Shaping a nanobody against Lentilactobacillus acetyl-CoA carboxylase

The target, Lentilactobacillus acetyl-CoA carboxylase or possibly one domain of it: MTDSKYEAKLIANKIGPLFKNLRGDRYQIQIVNDNQAKEYTFFFMRQPKNGSMLISPIYQIKEYNLENLEAVLDELNHYYQFTKLYRGFVGELWPSNGNPIQKNKTSEEL

The starting nanobody: QVQLQESGGGLVQAGGSLRLSCAASGNTFSTSVMGWYRQAPGKEREFVAAISGSGDSMYADSVKGRFTISRDNAKNTVYLQMNSLKPEDTAVYYCASILRGYWGQGTQVTVSS

Here is the predicted structure of the unmutated complex.
Amino acid sequence: MTDSKYEAKLIANKIGPLFKNLRGDRYQIQIVNDNQAKEYTFFFMRQPKNGSMLISPIYQIKEYNLENLEAVLDELNHYYQFTKLYRGFVGELWPSNGNPIQKNKTSEEL
Amino acid sequence: QVQLQESGGGLVQAGGSLRLSCAASGNTFSTSVMGWYRQAPGKEREFVAAISGSGDSMYADSVKGRFTISRDNAKNTVYLQMNSLKPEDTAVYYCASILRGYWGQGTQVTVSS
């Protein structure tokens, strides 16, 4: 198993207990670029139909480079295809295609 | 090993403000993601806010717009500014090093109506 496949499996295992798959729930993964700690931190976000957003930190990638991040995310898509929100990536580009990871800062970053 | 110590809790009337501090001490303090959780009596511990080493912050919907997390990396200290407090904010507040397993002892926040 490659390192990216292994990390993706660990992330998927953390999501499993949190993914209730209930009618009306919305799910999102938020990925935070921490250039001081040199890590990417994953948060799993669940918006219940009738309640406040629930946020669970689930994983930190310590191999701090975009090639690894992209590879882990590609592998994670085989398990789950949740919407992803990127924070702290303004100005960063995906290595595979040169596309922006995050086009604009979110209002929450400001 | 990292030791985390919260301070700044107390009793406050609804609509009031408190500022919690979380000082890290010990062998090594990482600048990694730090956060605040809270636990009200009879409830599970819930996420409140997190801040990355580079300053990106995230909030539970129930506190967004009222609470502000910040950090001073030179002092190894994380803060939670709590404004417009509600009785529902009553809980023990815990500082944590997110995903690294270090927790403070907690500080009580009580909001009276």
């Amino acid at each position: 198993m490659t390192d990216s496949k292994y990390e993706a499996k660990l992330i998927a295992n953390k999501i499993g207990p949190l993914f209730k798959n209930l009618r009306g729930d919305r799910y999102q993964i938020q990925i935070v670029n921490d250039n001081q700690a040199k890590e990417y931190t994953f948060f799993f976000m669940r918006q219940p139909k009738n309640g406040s957003m629930l946020i669970s930190p689930i994983y930190q990638i310590k191999e701090y480079n975009l090639e690894n991040l992209e590879a882990v995310l590609d592998e994670l898509n085989h398990y789950y295809q949740f919407t992803k929100l990127y924070r702290g990536f303004v100005g960063e580009l995906w290595p595979s295609n040169g596309n922006p990871i995050q086009k604009n800062k979110t209002s929450e970053e400001l | 090993q990292v030791q985390l110590q919260e301070s700044g809790g107390g009793l406050v009337q609804a609509g009031g403000s408190l500022r919690l501090s979380c000082a890290a001490s010990g062998n090594t303090f990482s600048t990694s993601v730090m956060g605040w959780y809270r636990q009200a009596p009879g409830k599970e511990r819930e996420f409140v806010a997190a801040i990355s080493g580079s300053g990106d912050s995230m909030y539970a919907d129930s506190v967004k717009g009222r609470f502000t997390i910040s950090r001073d990396n030179a002092k190894n200290t994380v803060y939670l500014q709590m404004n417009s407090l509600k009785p529902e904010d009553t809980a023990v507040y815990y500082c944590a090093s997110i995903l690294r397993g270090y927790w403070g002892q907690g500080t009580q926040v009580t909001v009276s109506s």

The site is mostly strands, with hydrophobic target residues V32, F43, I55 and P57 among polar and charged ones such as D34, E39, T41, Q60 and R87. The binder meets it with its three CDR loops and part of its framework. Numbering runs sequentially along each chain, not by an antibody scheme.

All structures and outcomes here are computed predictions, unverified by experiment. Each variant is made from, and compared with, the best design so far, called the baseline.

Problem: Does G53A/M58N give better predicted affinity than the baseline has?

Solution: No, far poorer. In the baseline's CDR2, G53 makes a backbone hydrogen bond to target D34, and M58 rests against target Q30, F43 and I55. The variant cannot be placed reliably. Polar asparagine may suit that greasy patch badly, though this pair cannot separate the changes.

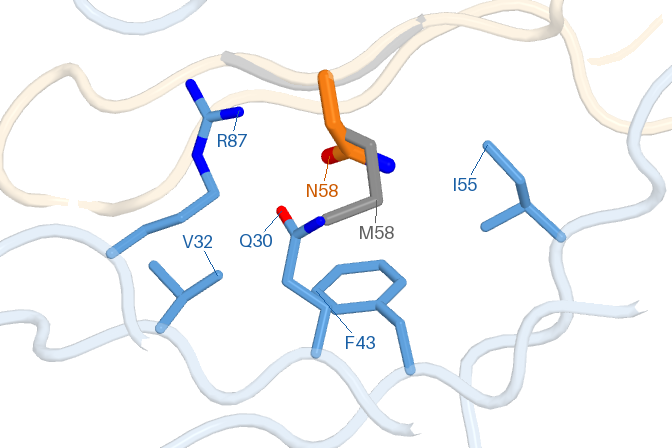
M58N overlaid on the baseline pose near target Q30, F43 and I55, with the old side chain gray, the new orange and target residues blue. Dashes in these pictures mark polar contacts in a single prediction; a bond that most other predictions lack is treated as absent in the text.

Problem: Does modelled binding survive V33Y/I98F intact?

Solution: No, it weakens greatly. Binder 33 in CDR1 extends from target T41 to V32 and F43, while binder 98 in CDR3 adds target F43 to P57. Binder A50, S54 and D61 lose contacts, suggesting that the rings displace other parts of the interface.

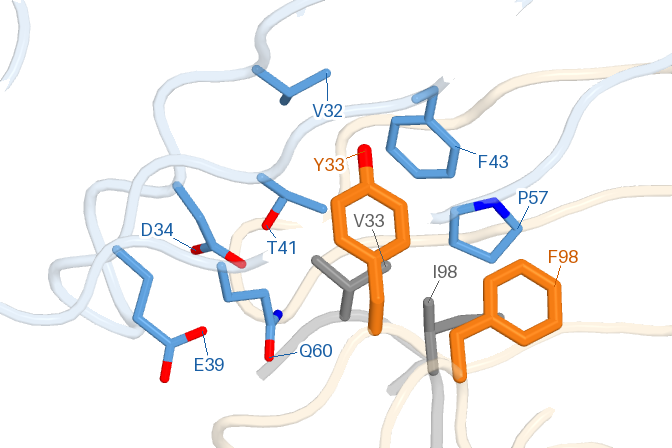
V33Y/I98F with target V32, T41, F43 and P57.

Problem: Is the R100T variant expected to bind less or more avidly than the baseline?

Solution: About equally avidly, so the baseline stays. Binder R100 in CDR3 forms a salt bridge with target E39 but lies near positive K62. Threonine makes no lasting contact, so the lost attraction and repulsion may cancel.

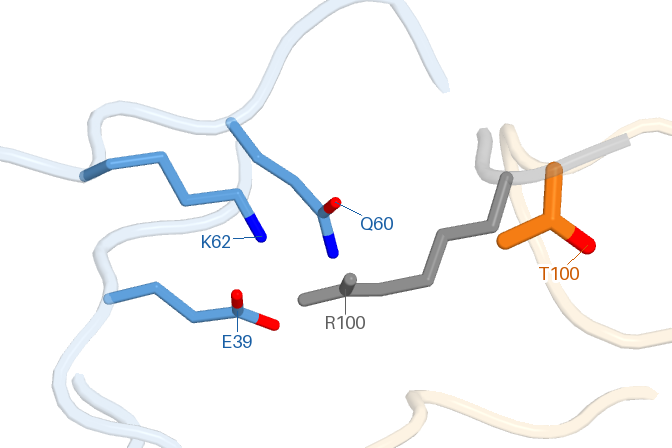
R100T with target E39, Q60 and K62.

Problem: Does S52T/S57M improve predicted affinity?

Solution: No, affinity is poorer. In CDR2, position 52 trades target D34 for F43, while 57 keeps its backbone bond to target R87. Binder A50 loses target F43, and binder D61 loses target S52 and M53, hinting at a shifted fit.

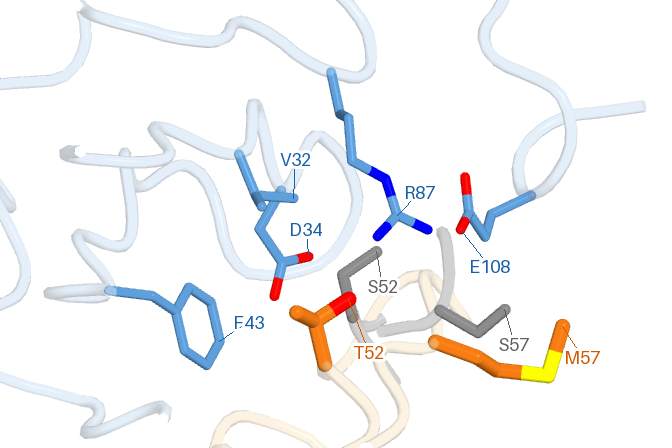
S52T/S57M with target D34, F43 and R87.

Problem: Does computed binding survive S57T intact?

Solution: Yes, and it improves. Threonine keeps the backbone bond to target R87 and adds a hydrogen bond to the backbone of target E108, although binder D61 slips off target S52. The added methyl may help orient the hydroxyl. S57T is carried forward.

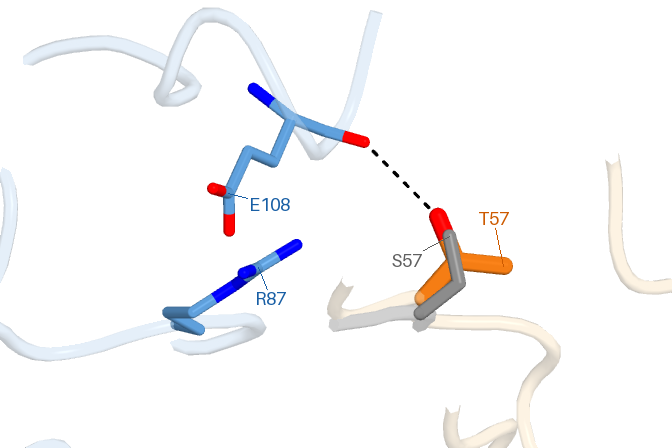
S57T with target R87 and E108.

Problem: Is A50L/S54D predicted to bind less or more avidly?

Solution: Far less avidly, with no dependable placement. In the baseline's CDR2, A50 touches target F43, and S54 hydrogen-bonds with target D34, N35 and Q36. Leucine may crowd the ring, and aspartate may repel D34. Either could be responsible.

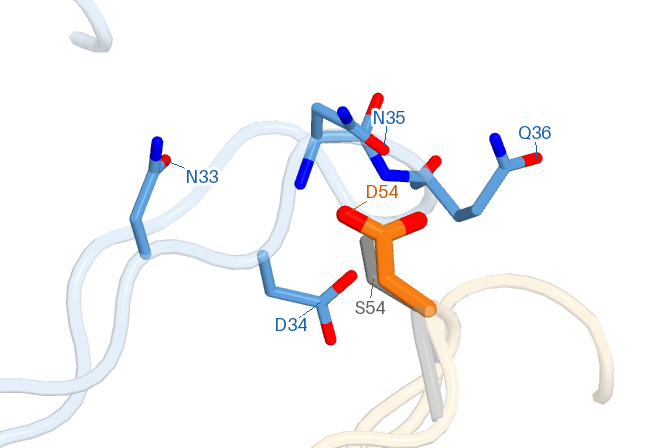
S54D overlaid on the baseline pose near target D34, N35 and Q36.

Problem: Does L99F give better modelled affinity than the baseline has?

Solution: No, poorer affinity. This CDR3 residue keeps target P57, I58, Y59 and Q60 and adds T41. Binder F47 and D56 gain contacts too, but binder R100 loses its bridge to target E39 and its proximity to K62. These mixed effects do not clearly explain the decline.

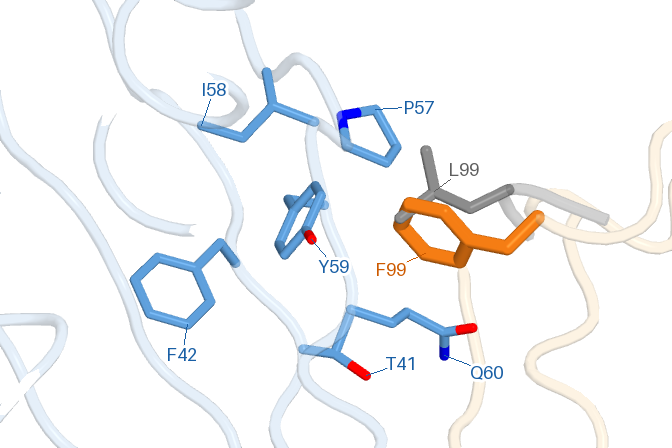
L99F with target T41, P57, I58, Y59 and Q60.

Problem: Does predicted binding survive V33T/M58I intact?

Solution: Yes, and it improves. Binder 33 only grazes the target before and after. Isoleucine at 58 keeps target Q30, F43 and I55 but drops M45, while binder F47 gains target F43 and P57, and binder D56 gains target V32. A shorter hydrophobic side chain may let the surfaces settle together, but neither change is isolated. Both enter the baseline.

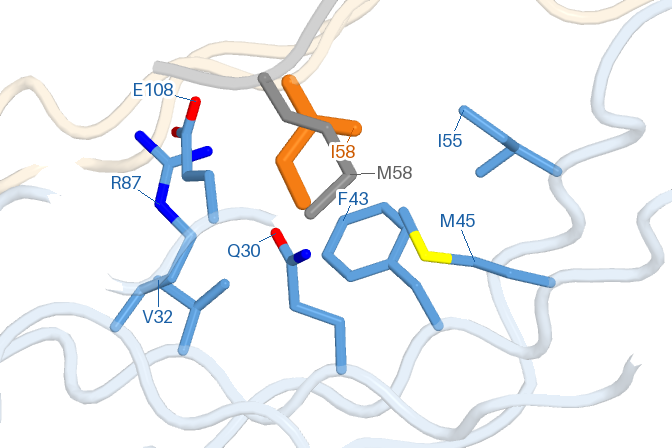
M58I with target Q30, F43, M45 and I55.

Problem: Should we expect the binder's I58N variant to bind less or more avidly?

Solution: Far less avidly. Isoleucine lies against target Q30, F43 and I55, whereas asparagine leaves no trustworthy arrangement. The two are similar in size, so this single change suggests that the patch needs a hydrophobic partner.

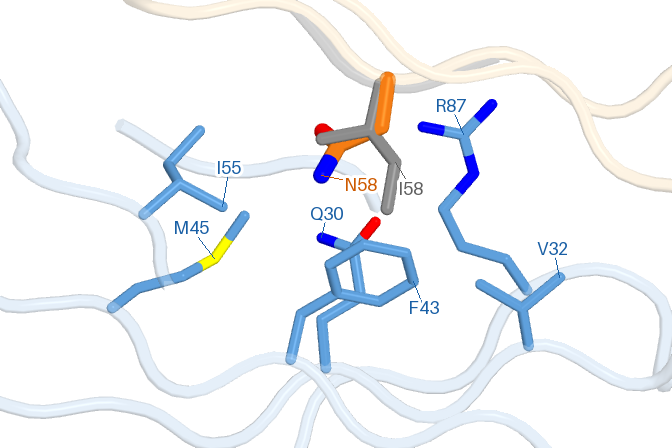
I58N overlaid on the baseline pose near target Q30, F43 and I55.

Problem: Does G53A raise computed affinity?

Solution: No, affinity is about equal, and glycine stays. Alanine preserves the backbone bond to target D34 and also touches Q36. This tolerance points to M58N as the likely trouble in the first variant.

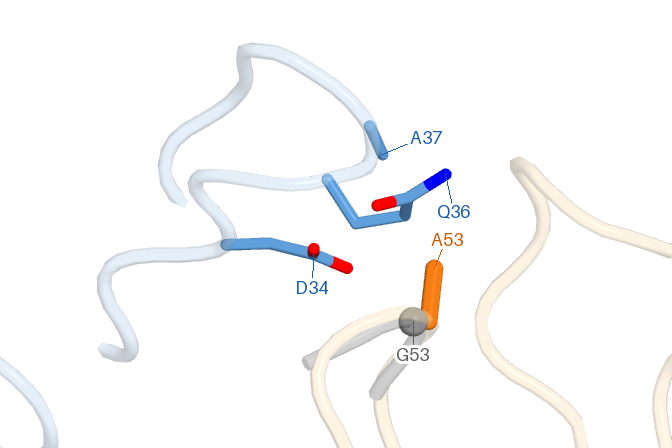
G53A with target D34, Q36 and A37.

Problem: Does modelled binding survive S52H in the binder intact?

Solution: No, it weakens sharply. Serine touches target D34, and histidine also reaches V32, T41 and F43. However, binder D56 loses target V32, and binder I58 loses target Q30. A rigid, polar ring may fit this partly hydrophobic spot poorly.

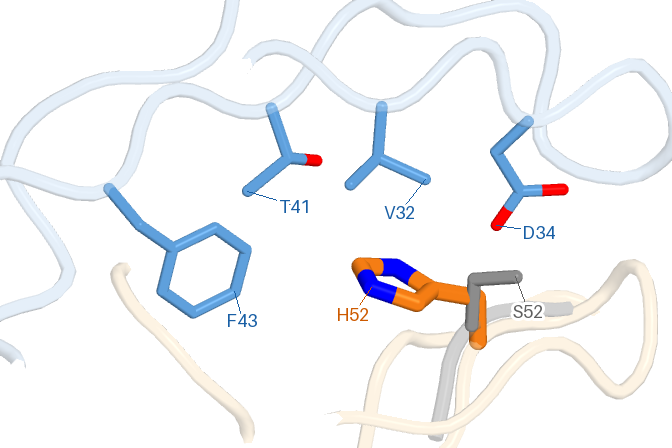
S52H with target V32, D34, T41 and F43.

Problem: Is the I58N/L99F variant predicted to bind less or more avidly?

Solution: Far less avidly. In the baseline, position 58 covers target Q30, F43 and I55, and 99 lies along target P57 to Q60. The variant has no credible placement, which asparagine at 58 alone could explain.

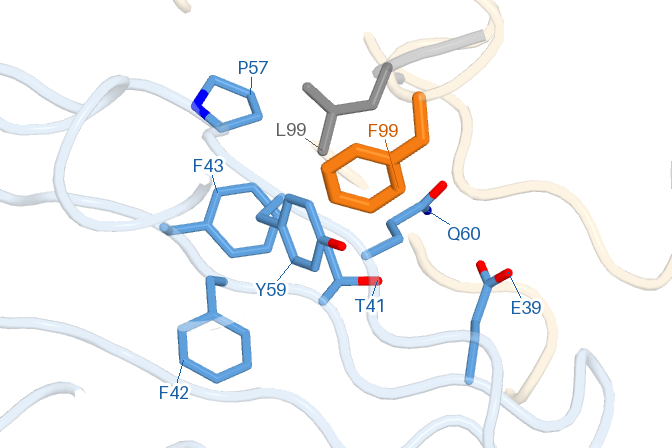
L99F overlaid on the baseline pose near target T41, P57, Y59 and Q60.

Problem: Does S52L/L99F give this binder better predicted affinity?

Solution: Yes, better affinity, and both changes are carried forward. Leucine keeps target D34 and adds V32, T41 and F43, while phenylalanine again adds target T41. Binder T33 gains a hydrogen bond to target Q60, and binder D56 a salt bridge to target R87. Binder F47 and A50 draw away from target F43, and binder I58 from target Q30.

Leucine reaches the same residues as histidine, so its flexible, nonpolar side chain probably suits them better. Since L99F alone hurts an earlier baseline, S52L is the likelier source of the gain, but it is untested alone and the changes may cooperate.

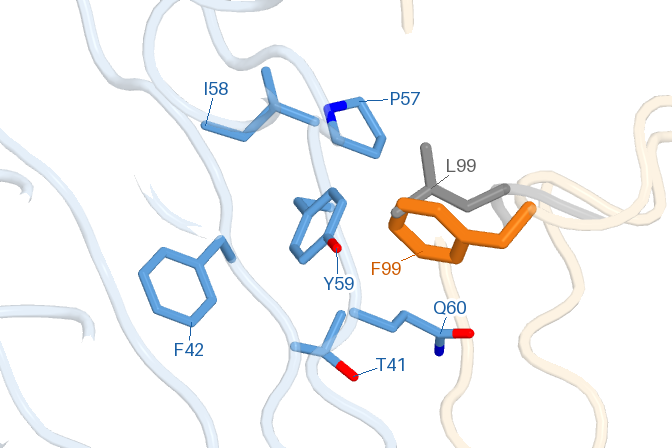
L99F with target T41, P57, I58, Y59 and Q60.

Problem: Does computed binding survive A50L/G53E intact?

Solution: No, it weakens greatly. Alanine at 50 only brushes target F43, whereas leucine presses on F43 and P57, and binder L52 loses target T41 and F43. The leucines may compete for space. Glutamate at 53 loses the backbone bond to target D34, perhaps through repulsion, and binder T31 loses target A37. Neither change can be singled out.

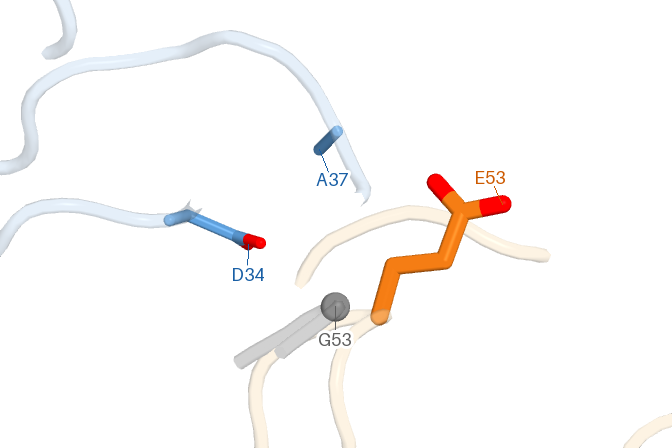
G53E with target D34 and A37.

Problem: Is D56T expected to bind less or more avidly?

Solution: About equally avidly, so aspartate stays. Threonine at this CDR2 position still touches target V32 but gives up the packing and salt bridge with target R87. That bridge apparently adds little, as is common where water competes for charges.

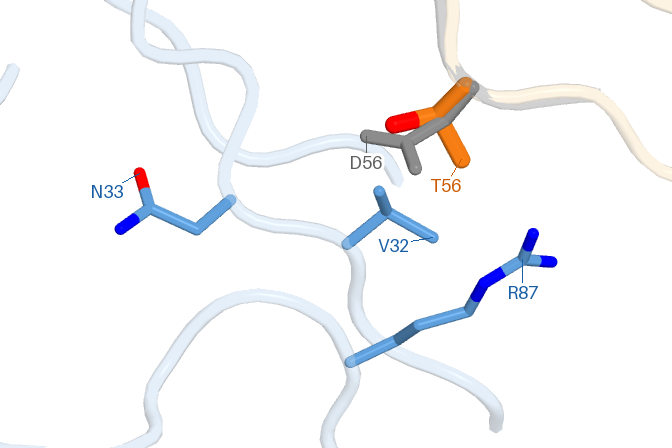
D56T with target V32, N33 and R87.

Problem: Does T31L/F99N improve modelled affinity?

Solution: No, affinity is far poorer, and the binder's position becomes uncertain. In the baseline, T31 in CDR1 touches target A37, and F99 covers target T41 and P57 to Q60. Losing that broad hydrophobic cover is a plausible cause, though T31L may contribute.

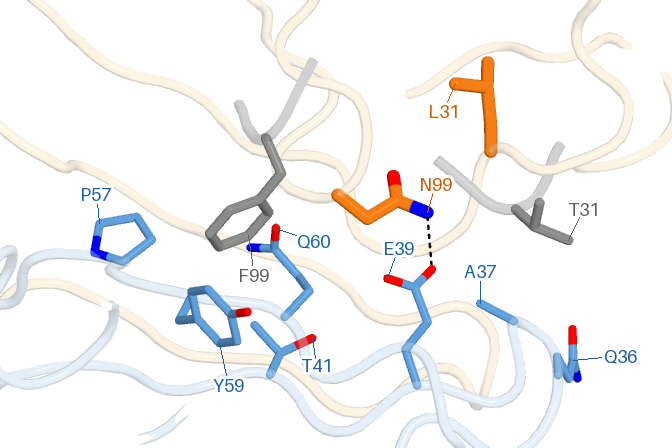
T31L/F99N with target A37, T41, P57, Y59 and Q60.

The best design overall carries V33T/S52L/S57T/M58I/L99F and is predicted to bind far better than the start, with a confidently modelled interface: QVQLQESGGGLVQAGGSLRLSCAASGNTFSTSTMGWYRQAPGKEREFVAAILGSGDTIYADSVKGRFTISRDNAKNTVYLQMNSLKPEDTAVYYCASIFRGYWGQGTQVTVSS

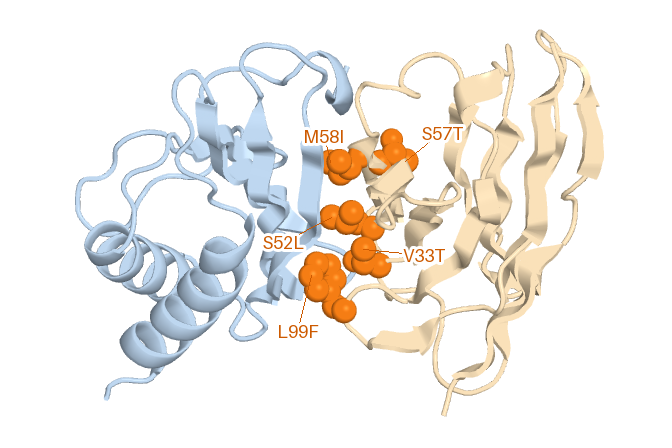
The final complex, with the target pale blue, the binder pale orange and side chains that differ from the start as orange spheres.

The predictions favor hydrophobic side chains fitted to the target's strands: leucine at binder 52 against target V32, T41 and F43, isoleucine at binder 58 against target F43 and I55, and a large nonpolar residue at binder 99 along target P57 to Q60. Phenylalanine at 99 appears in an improved variant only alongside L52. Binder F47 and I98 complete the cover of target P57.

Around this core, they favor small residues at binder 53 and 54 that keep backbone bonds to target D34, and threonine at binder 57 beside target R87. Threonine at binder 33 can bond to target Q60. The salt bridges from binder 56 and 100 appear dispensable.

They disfavor asparagine at binder 58 and histidine at binder 52. Paired changes also warn, less certainly, against asparagine at binder 99, extra bulk at binder 33, 50 and 98, and acidic residues beside target D34. Additional contacts appear to help only when their shape and chemistry suit the site.